# A nanobody against a Naegleria nucleoplasmin-like domain

The target was a nucleoplasmin-like domain-containing protein from Naegleria.

Target sequence: MSTQLHLFVKELPASEEDPAKIFIKSLNSTSSEFELVFEDSTGEVDKELVLDLPLPSIARAHKIELKLVLPEVGFEKVFTFNLTDDGVYVLLDGTEGLKYKQQKTSF

Starting nanobody, numbered sequentially along the chain: QVQLVESGGGLVQAGASLRLSCAASGSFSGVYIKAIGWYRQAPGKQRELVAAINLVDRTTNYADSVKGRFTISRDRAKNMVYLQMNSLKPEDTAVYYCNFEYFYDGVYYESWGQGTQVTVSS

Predicted complex (target, then binder):
């Protein structure tokens, strides 16, 4: 069983030496590791990623961890959000300081 | 949240070199660093920019009076910022300050060190 994460990425600071990276970890009992799902070395990407996220067969765990690593600006943070049956929409906008938004509908 | 400590100042003769260091410490979780810089203040003068790195656009800016003589650099792994000062002149005599410009939780902040004295004798 899975649900979709729609991840909008806008101009995250990055270079070839220090790429921007996004990792996802499911908080279910079958996976405990962050997995790389996005990497950019240009700082110029503006796009939507659609990711299938696993749901536990016993639906008590509703949380996904997203780790954002922006080495160019020394930033690292783990964001936690709840899964929904309708999907989850997340914005990561690095244009001037980081903007993070989470909602149930598209941006 | 970010604390800065400068070191490496001292008394030197004109023409000498010094390397200033700025150690950054504290919690960096959720800290988005925009710029890192060195400023100086001579007696009776306003604080002025010496050198800065803008981490967002990867540009480096120097005051005209130090171009070609001073180099700003950083060691990300050690959380260190450096100012290499070559061909020092008496007019470089000042207290030198390290500065970080950053965002935390969407709010803009600056951190300053306490300063390190550089004195250049003729």
């Amino acid at each position: 069983m899975s649900t979709q994460l729609h991840l909008f990425v806008k101009e995250l600071p990055a270079s070839e030496e220090d790429p921007a990276k996004i990792f996802i970890k499911s908080l279910n009992s079958t996976s405990s590791e962050f997995e790389l799902v996005f990497e950019d070395s240009t700082g110029e990407v503006d796009k939507e990623l659609v990711l299938d996220l696993p749901l536990p067969s016993i639906a008590r765990a509703h949380k996904i961890e997203l780790k954002l690593v922006l080495p160019e600006v020394g930033f690292e943070k783990v964001f936690t959000f709840n899964l929904t049956d309708d999907g989850v929409y997340v914005l990561l906008d690095g244009t001037e300081g980081l903007k993070y938004k989470q909602q149930k509908t598209s941006f | 949240q970010v604390q800065l400590v400068e070191s490496g100042g001292g008394l030197v003769q004109a023409g000498a070199s010094l390397r200033l260091s700025c150690a950054a410490s504290g919690s960096f979780s959720g800290v988005y660093i925009k710029a890192i810089g060195w400023y100086r203040q001579a007696p009776g003068k306003q604080r002025e920019l010496v050198a800065a790195i803008n981490l967002v656009d990867r540009t480096t800016n120097y005051a005209d009076s130090v171009k070609g003589r001073f180099t700003i650099s950083r060691d990300r792994a050690k959380n260190m910022v450096y100012l290499q000062m070559n061909s020092l002149k008496p007019e470089d005599t000042a207290v030198y300050y390290c500065n970080f410009e950053y965002f935390y939780d969407g709010v803009y902040y600056e951190s300053w060190g306490q300063g390190t004295q550089v004195t250049v004798s003729s």

All structures and effects on binding described here were computed, not measured.

## CDR1 and its neighbours in CDR2

The first mutant was Y32S/R58Y. The nanobody's Y32 had packed against target P13, L70, V73, F75 and G97 and hydrogen-bonded to the backbone of target G94, while R58 had met target S15 and formed a salt bridge with target E72. The mutant was predicted to weaken binding and gave no reliable pose. Losing the aromatic ring, the charge pair or both could have been responsible.

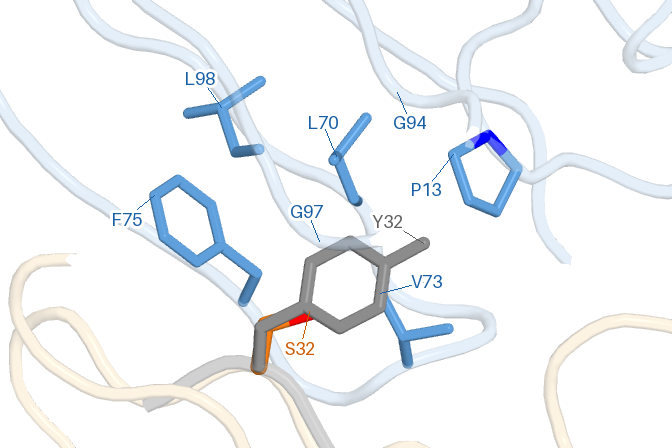
Y32S laid onto the earlier pose near target P13, L70, V73 and F75, with the old side chain gray, the new one orange and target residues blue. Here and below, any dashes link polar atoms that lie close in one sampled model; the description keeps to bonds found in a majority of the models.

In S29V/I33E, the serine had only grazed target E76, and the isoleucine had shared a backbone hydrogen bond with target V73. Computed binding went down from that of the starting design, still the current lead, and the complex could not be modelled with confidence. A carboxylate may have been unwelcome beside the nonpolar V73 and acidic E72 of the target.

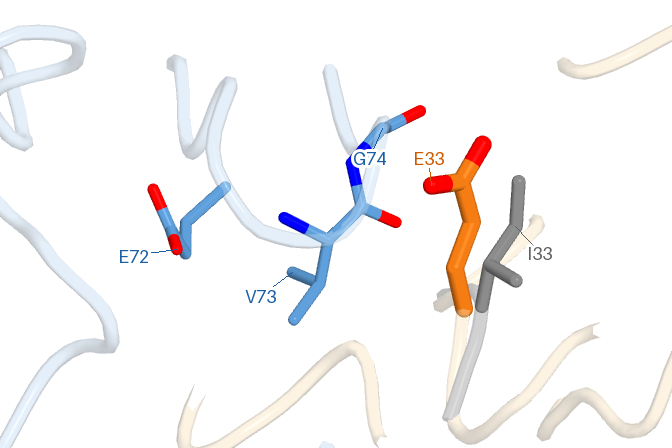
I33E laid onto the earlier pose beside target E72, V73 and G74.

S29K/Y32L changed the same marginal serine and the tyrosine lying against target P13, L70, V73 and F75. It was expected to reduce affinity, and its placement was uncertain. Leucine kept the hydrophobic character but lacked the flat ring and hydroxyl, a plausible cause of the loss.

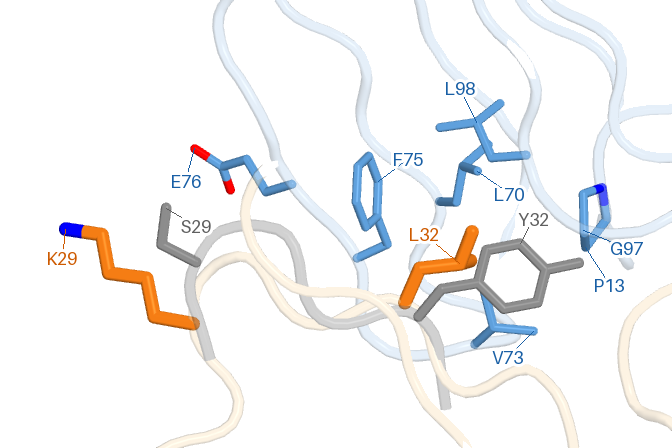
S29K/Y32L near target P13, L70, V73, F75 and E76.

S29T/V31G altered two light contacts, those of S29 with target E76 and of V31 with target V73, G74 and F75. Computed binding fell, with no dependable pose. Glycine may have loosened the loop just ahead of the nanobody's Y32.

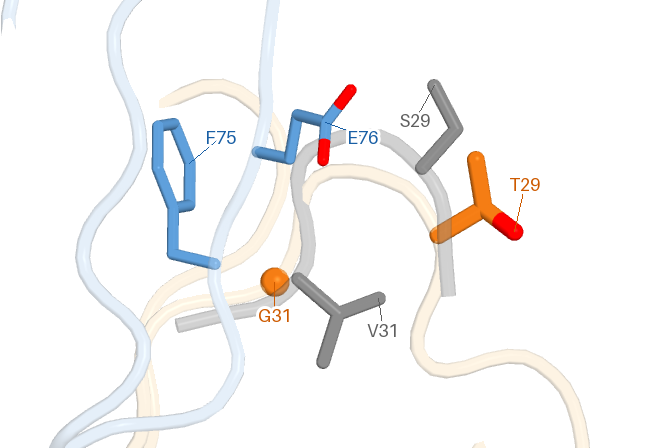
S29T/V31G beside target F75 and E76.

G30Y/V56K replaced a glycine that had a backbone hydrogen bond to target E76 and a valine that brushed target V73. The pair was predicted to weaken binding and left the pose unresolved. The tyrosine may have crowded CDR1, or the lysine may have brought charge too near a nonpolar surface.

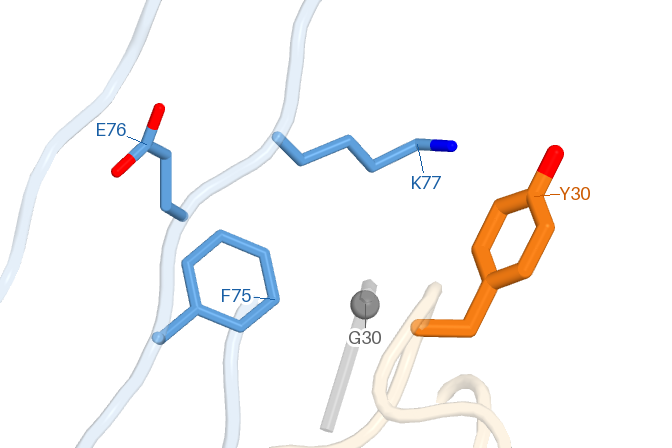
G30Y beside target F75, E76 and K77.

Y32I/V56M exchanged the extensively packed tyrosine and the valine at the edge of target V73. It was expected to reduce affinity, and no convincing complex emerged. Both replacements were nonpolar, suggesting that hydrophobicity alone was not enough.

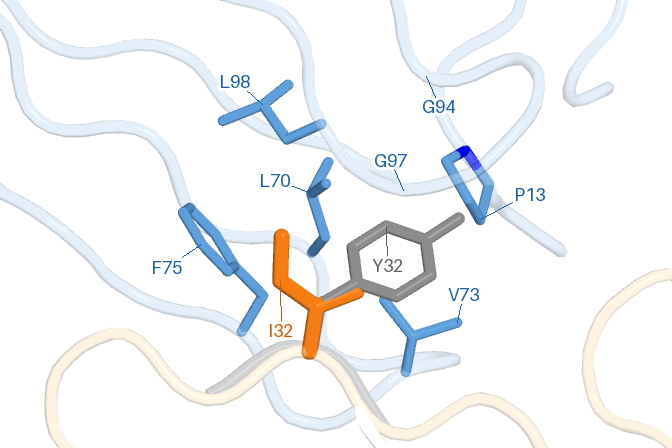
Y32I laid onto the earlier pose among target P13, L70, V73, F75 and G94.

## Around target P13 and G97

V56I/D57R/F103Y involved the valine near target V73, an aspartate with no stable contact, and a CDR3 phenylalanine resting on target E96 and G97. Computed binding went up sharply, and this mutant became the current lead. I56 now packed against target P13, Y103 kept the phenylalanine's contacts, and R57 found no steady partner, while G30 lost its backbone bond to target E76. Better packing at position 56 or a more positive charge facing an acidic target may have helped, but no single mutation could be credited.

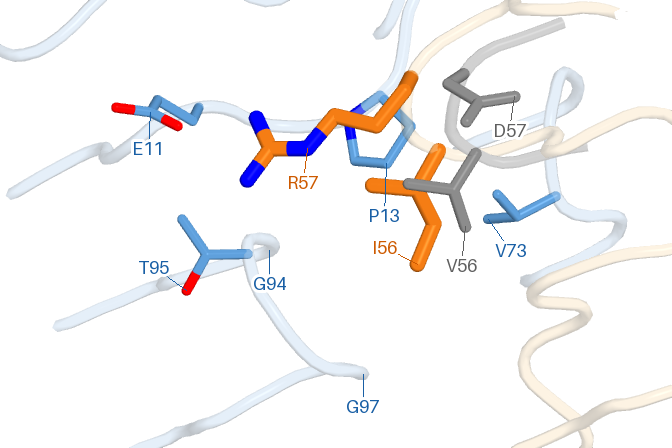
V56I and D57R near target E11, P13, V73 and T95.

Y32L was then made alone. In the current lead, the tyrosine packed against target P13, L70, V73, F75, G94, G97 and L98 and retained its hydrogen bond to the G94 backbone. The mutation was predicted to weaken binding greatly, and no reliable pose remained. This isolated Y32 as an anchor, probably because its ring filled a nonpolar pocket while its hydroxyl reached a polar partner.

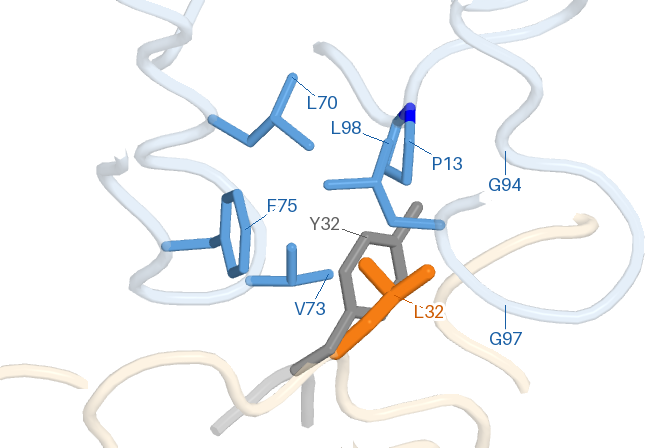
Y32L among target P13, L70, V73, F75, G94, G97 and L98.

G30K added a side chain where glycine had lightly touched target F75. Computed binding went down. The lysine made no lasting contact, so it may have restricted the loop's backbone without offering anything in return.

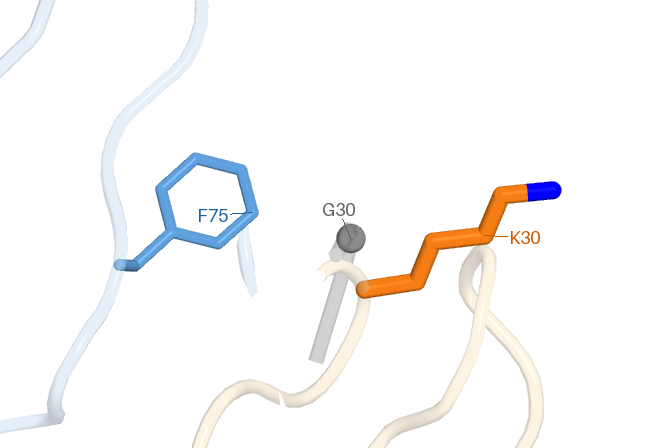
G30K beside target F75.

V31T/Y32W/I56H changed the valine skimming target V73, G74 and F75, the anchoring tyrosine, and the isoleucine on target P13. It was expected to reduce affinity substantially and could not be placed with confidence. Tryptophan may have been too bulky for the pocket, although the two more polar replacements could also have contributed.

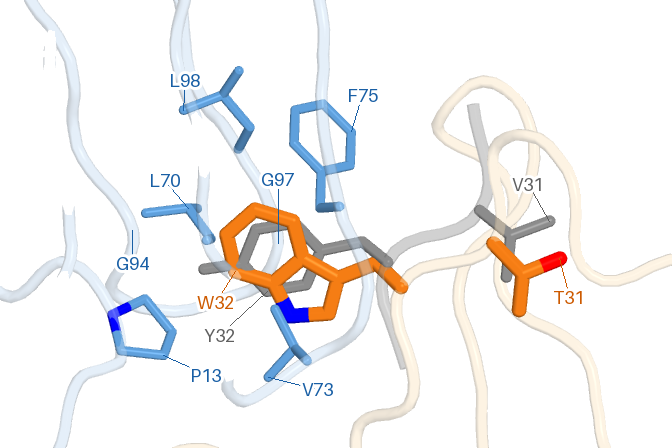
V31T/Y32W near target P13, L70, V73, F75 and G94.

G30E/R58N/Y103L spanned all three loops. G30 had grazed target F75, R58 had lightly met target A14, S15 and E72, and Y103 had lain on target E96 and G97. Computed binding dropped steeply, with no trustworthy pose. Adding an acid and removing a base probably suited this acidic surface poorly, and leucine lacked a flat face to lay over the target's glycine.

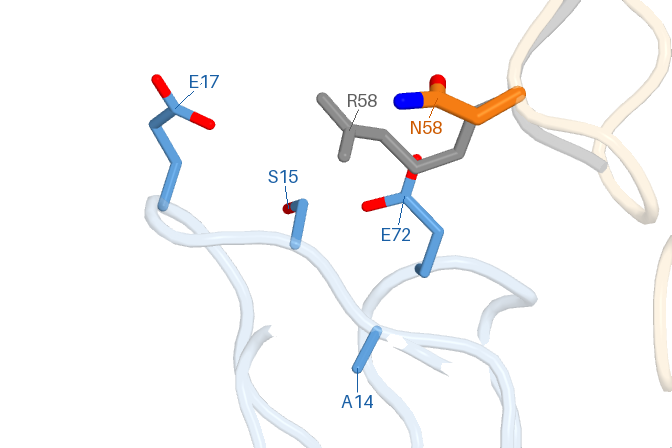
R58N laid onto the earlier pose near target A14, S15, E17 and E72.

S29N/I56V/R57G combined changes at two residues without steady contacts, S29 and R57, with shortening of the isoleucine on target P13. It was predicted to weaken binding markedly, and the binding mode became uncertain. Reduced packing, lost positive charge and a more flexible CDR2 were all possible causes.

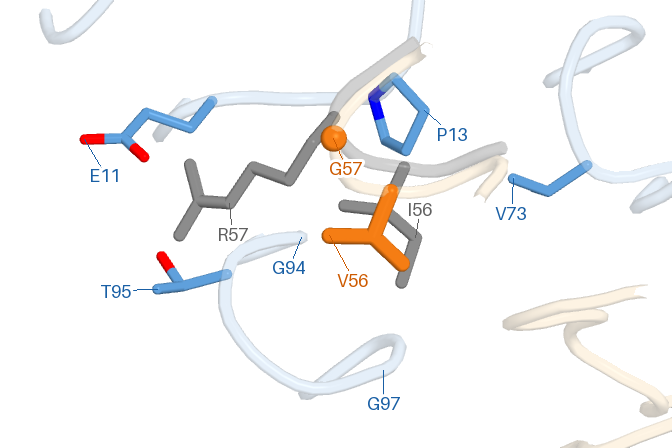
I56V and R57G near target E11, P13, V73 and T95.

## The target V73 edge and the adjoining surface

In I33M/L55Y/I56L, I33 had both packed on target V73 and shared a backbone hydrogen bond with it. L55 had skimmed target P13, E72 and V73, and I56 had rested on target P13. The mutant was expected to reduce affinity. M33 preserved both interactions, but Y55 no longer reached target P13 and L56 packed on target V73 instead. The nanobody's framework R74 also lost a hydrogen bond to the backbone of target E72. CDR2 appeared to have slipped away from the proline.

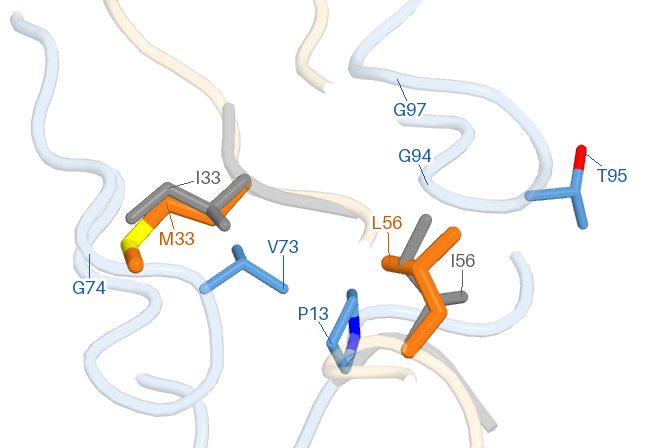
I33M and I56L near target P13, V73, G74 and T95.

I36K/R57K changed two residues that had no steady contact with the target. It was predicted to strengthen binding and became the current lead. Neither lysine made a stable contact, but framework R76 gained a salt bridge to target E72. The benefit may have come indirectly, from added positive charge or a small shift of the loops.

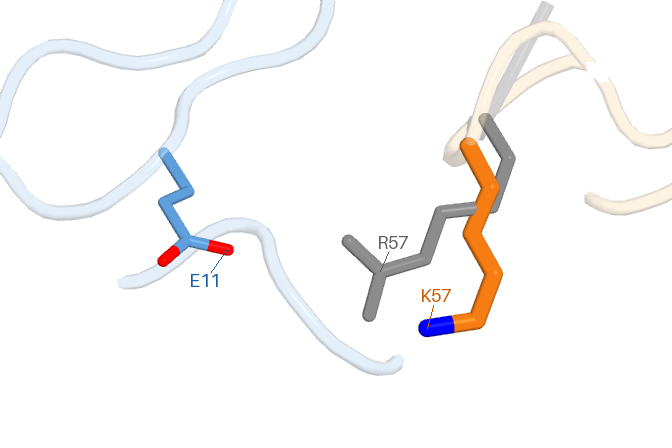
R57K near target E11.

G30A/I33P replaced the glycine near target F75 and the isoleucine that packed on and hydrogen-bonded to target V73. Computed binding went far down, and no credible pose was found. Proline lacks an amide hydrogen and constrains the chain, so it may have disrupted the backbone pairing, though the alanine's effect was not separated.

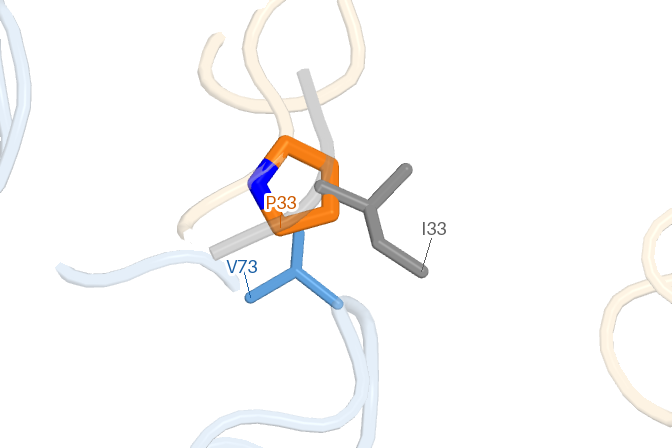
I33P beside target V73.

I56V/Y108F trimmed an isoleucine that now packed on target P13 and T95, together with a CDR3 tyrosine that had no steady contact. The pair was expected to reduce affinity greatly. V56 kept target P13 but lost T95, F108 remained without a partner, and Y32 stopped packing on target G94. The missing methyl group may have loosened the fit around the anchor, although an indirect role for the Y108 hydroxyl remained possible.

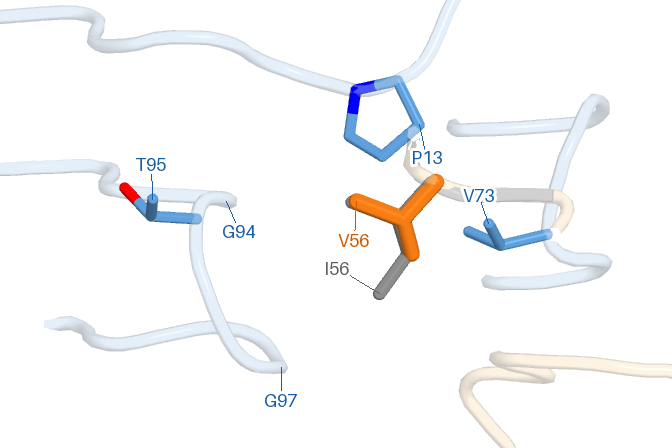
I56V near target P13, V73, G94, T95 and G97.

I33W enlarged the residue that lay against target V73 and paired with its backbone. Computed binding went up, and the mutation was carried forward in the current lead. Tryptophan made the same two interactions, so the contacts alone did not explain the gain. Its broad ring may have covered the valine more fully.

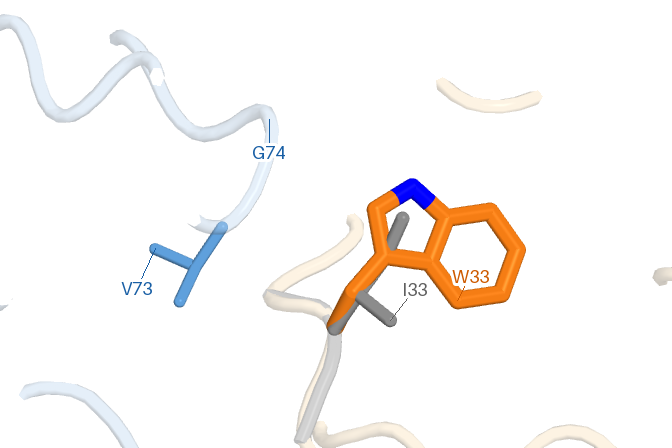
I33W beside target V73 and G74.

W33Y/L55V/Y103F altered the tryptophan on target V73, the leucine brushing target P13, E72 and V73, and the tyrosine on target E96 and G97. It was predicted to weaken binding considerably. Y33 and F103 kept their predecessors' contacts, and V55 packed on target V73. Elsewhere, the nanobody's K34 gained a salt bridge to target E96 and R76 packed on target E72, but Y32 lost its packing on target G94 and I56 left target P13. The new peripheral contacts apparently did not make up for a poorer central fit.

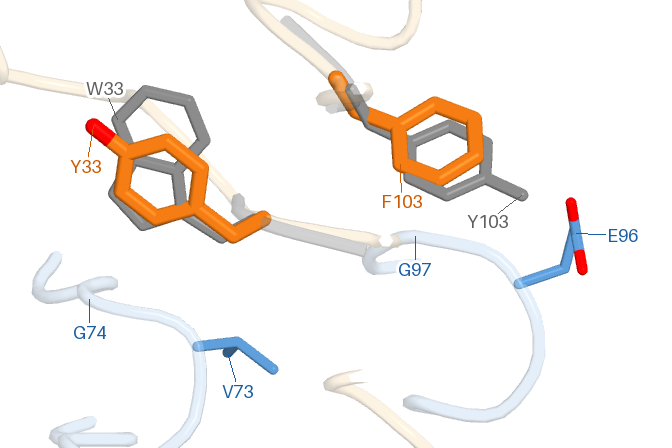
W33Y and Y103F near target V73, G74, E96 and G97.

I56L exchanged the isoleucine on target P13 for its isomer. Computed binding went down. Leucine made only glancing contacts with target P13, V73 and G94 through G97. Since size and hydrophobicity were essentially unchanged, the position of the branch probably determined the fit.

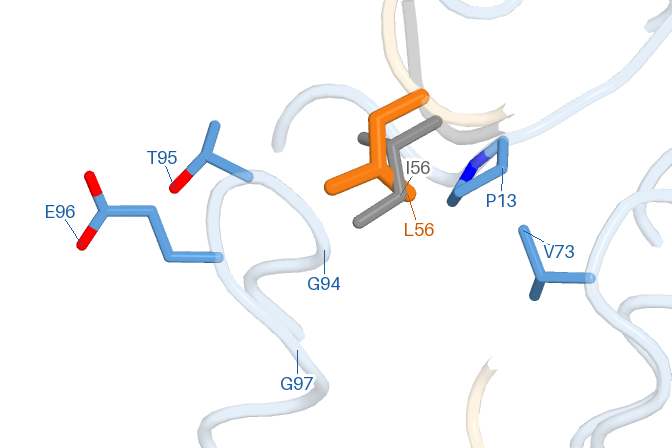
I56L near target P13, V73, G94, T95, E96 and G97.

## The assembled interface

The best design overall carried I33W/I36K/V56I/D57K/F103Y. It had a confidently modelled interface and was predicted to bind far more strongly than the starting nanobody.

Final sequence: QVQLVESGGGLVQAGASLRLSCAASGSFSGVYWKAKGWYRQAPGKQRELVAAINLIKRTTNYADSVKGRFTISRDRAKNMVYLQMNSLKPEDTAVYYCNFEYYYDGVYYESWGQGTQVTVSS

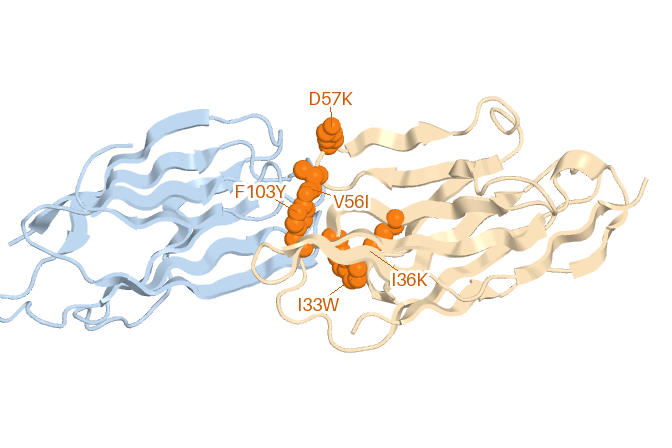
The whole final complex, with the target pale blue, the nanobody pale orange and side chains that differ from the start as orange spheres.

The predictions favored tyrosine at nanobody position 32, set among target P13, L70, V73, F75, G97 and L98 and hydrogen-bonded to the G94 backbone. Beside it they favored tryptophan at 33, with its backbone paired to target V73, and isoleucine at 56 against target P13. Y103 lay over target E96 and G97, though its advantage over phenylalanine was never isolated.

Around this core, the models favored basic and hydrogen-bonding side chains. The nanobody's R58 bonded to the backbones of target A14 and T42, R74 engaged both the backbone and carboxylate of target E72, and R76 formed salt bridges with target D18 and E72. Lysines at 36 and 57 were favored as a pair despite having no steady contacts.

The clearest substitutions to avoid were leucine at 32 or 56 and lysine at 30, each predicted to weaken binding on its own. Combined mutants also cautioned, less conclusively, against other replacements of Y32, valine at 56, proline at 33 and new acidic residues in CDR1.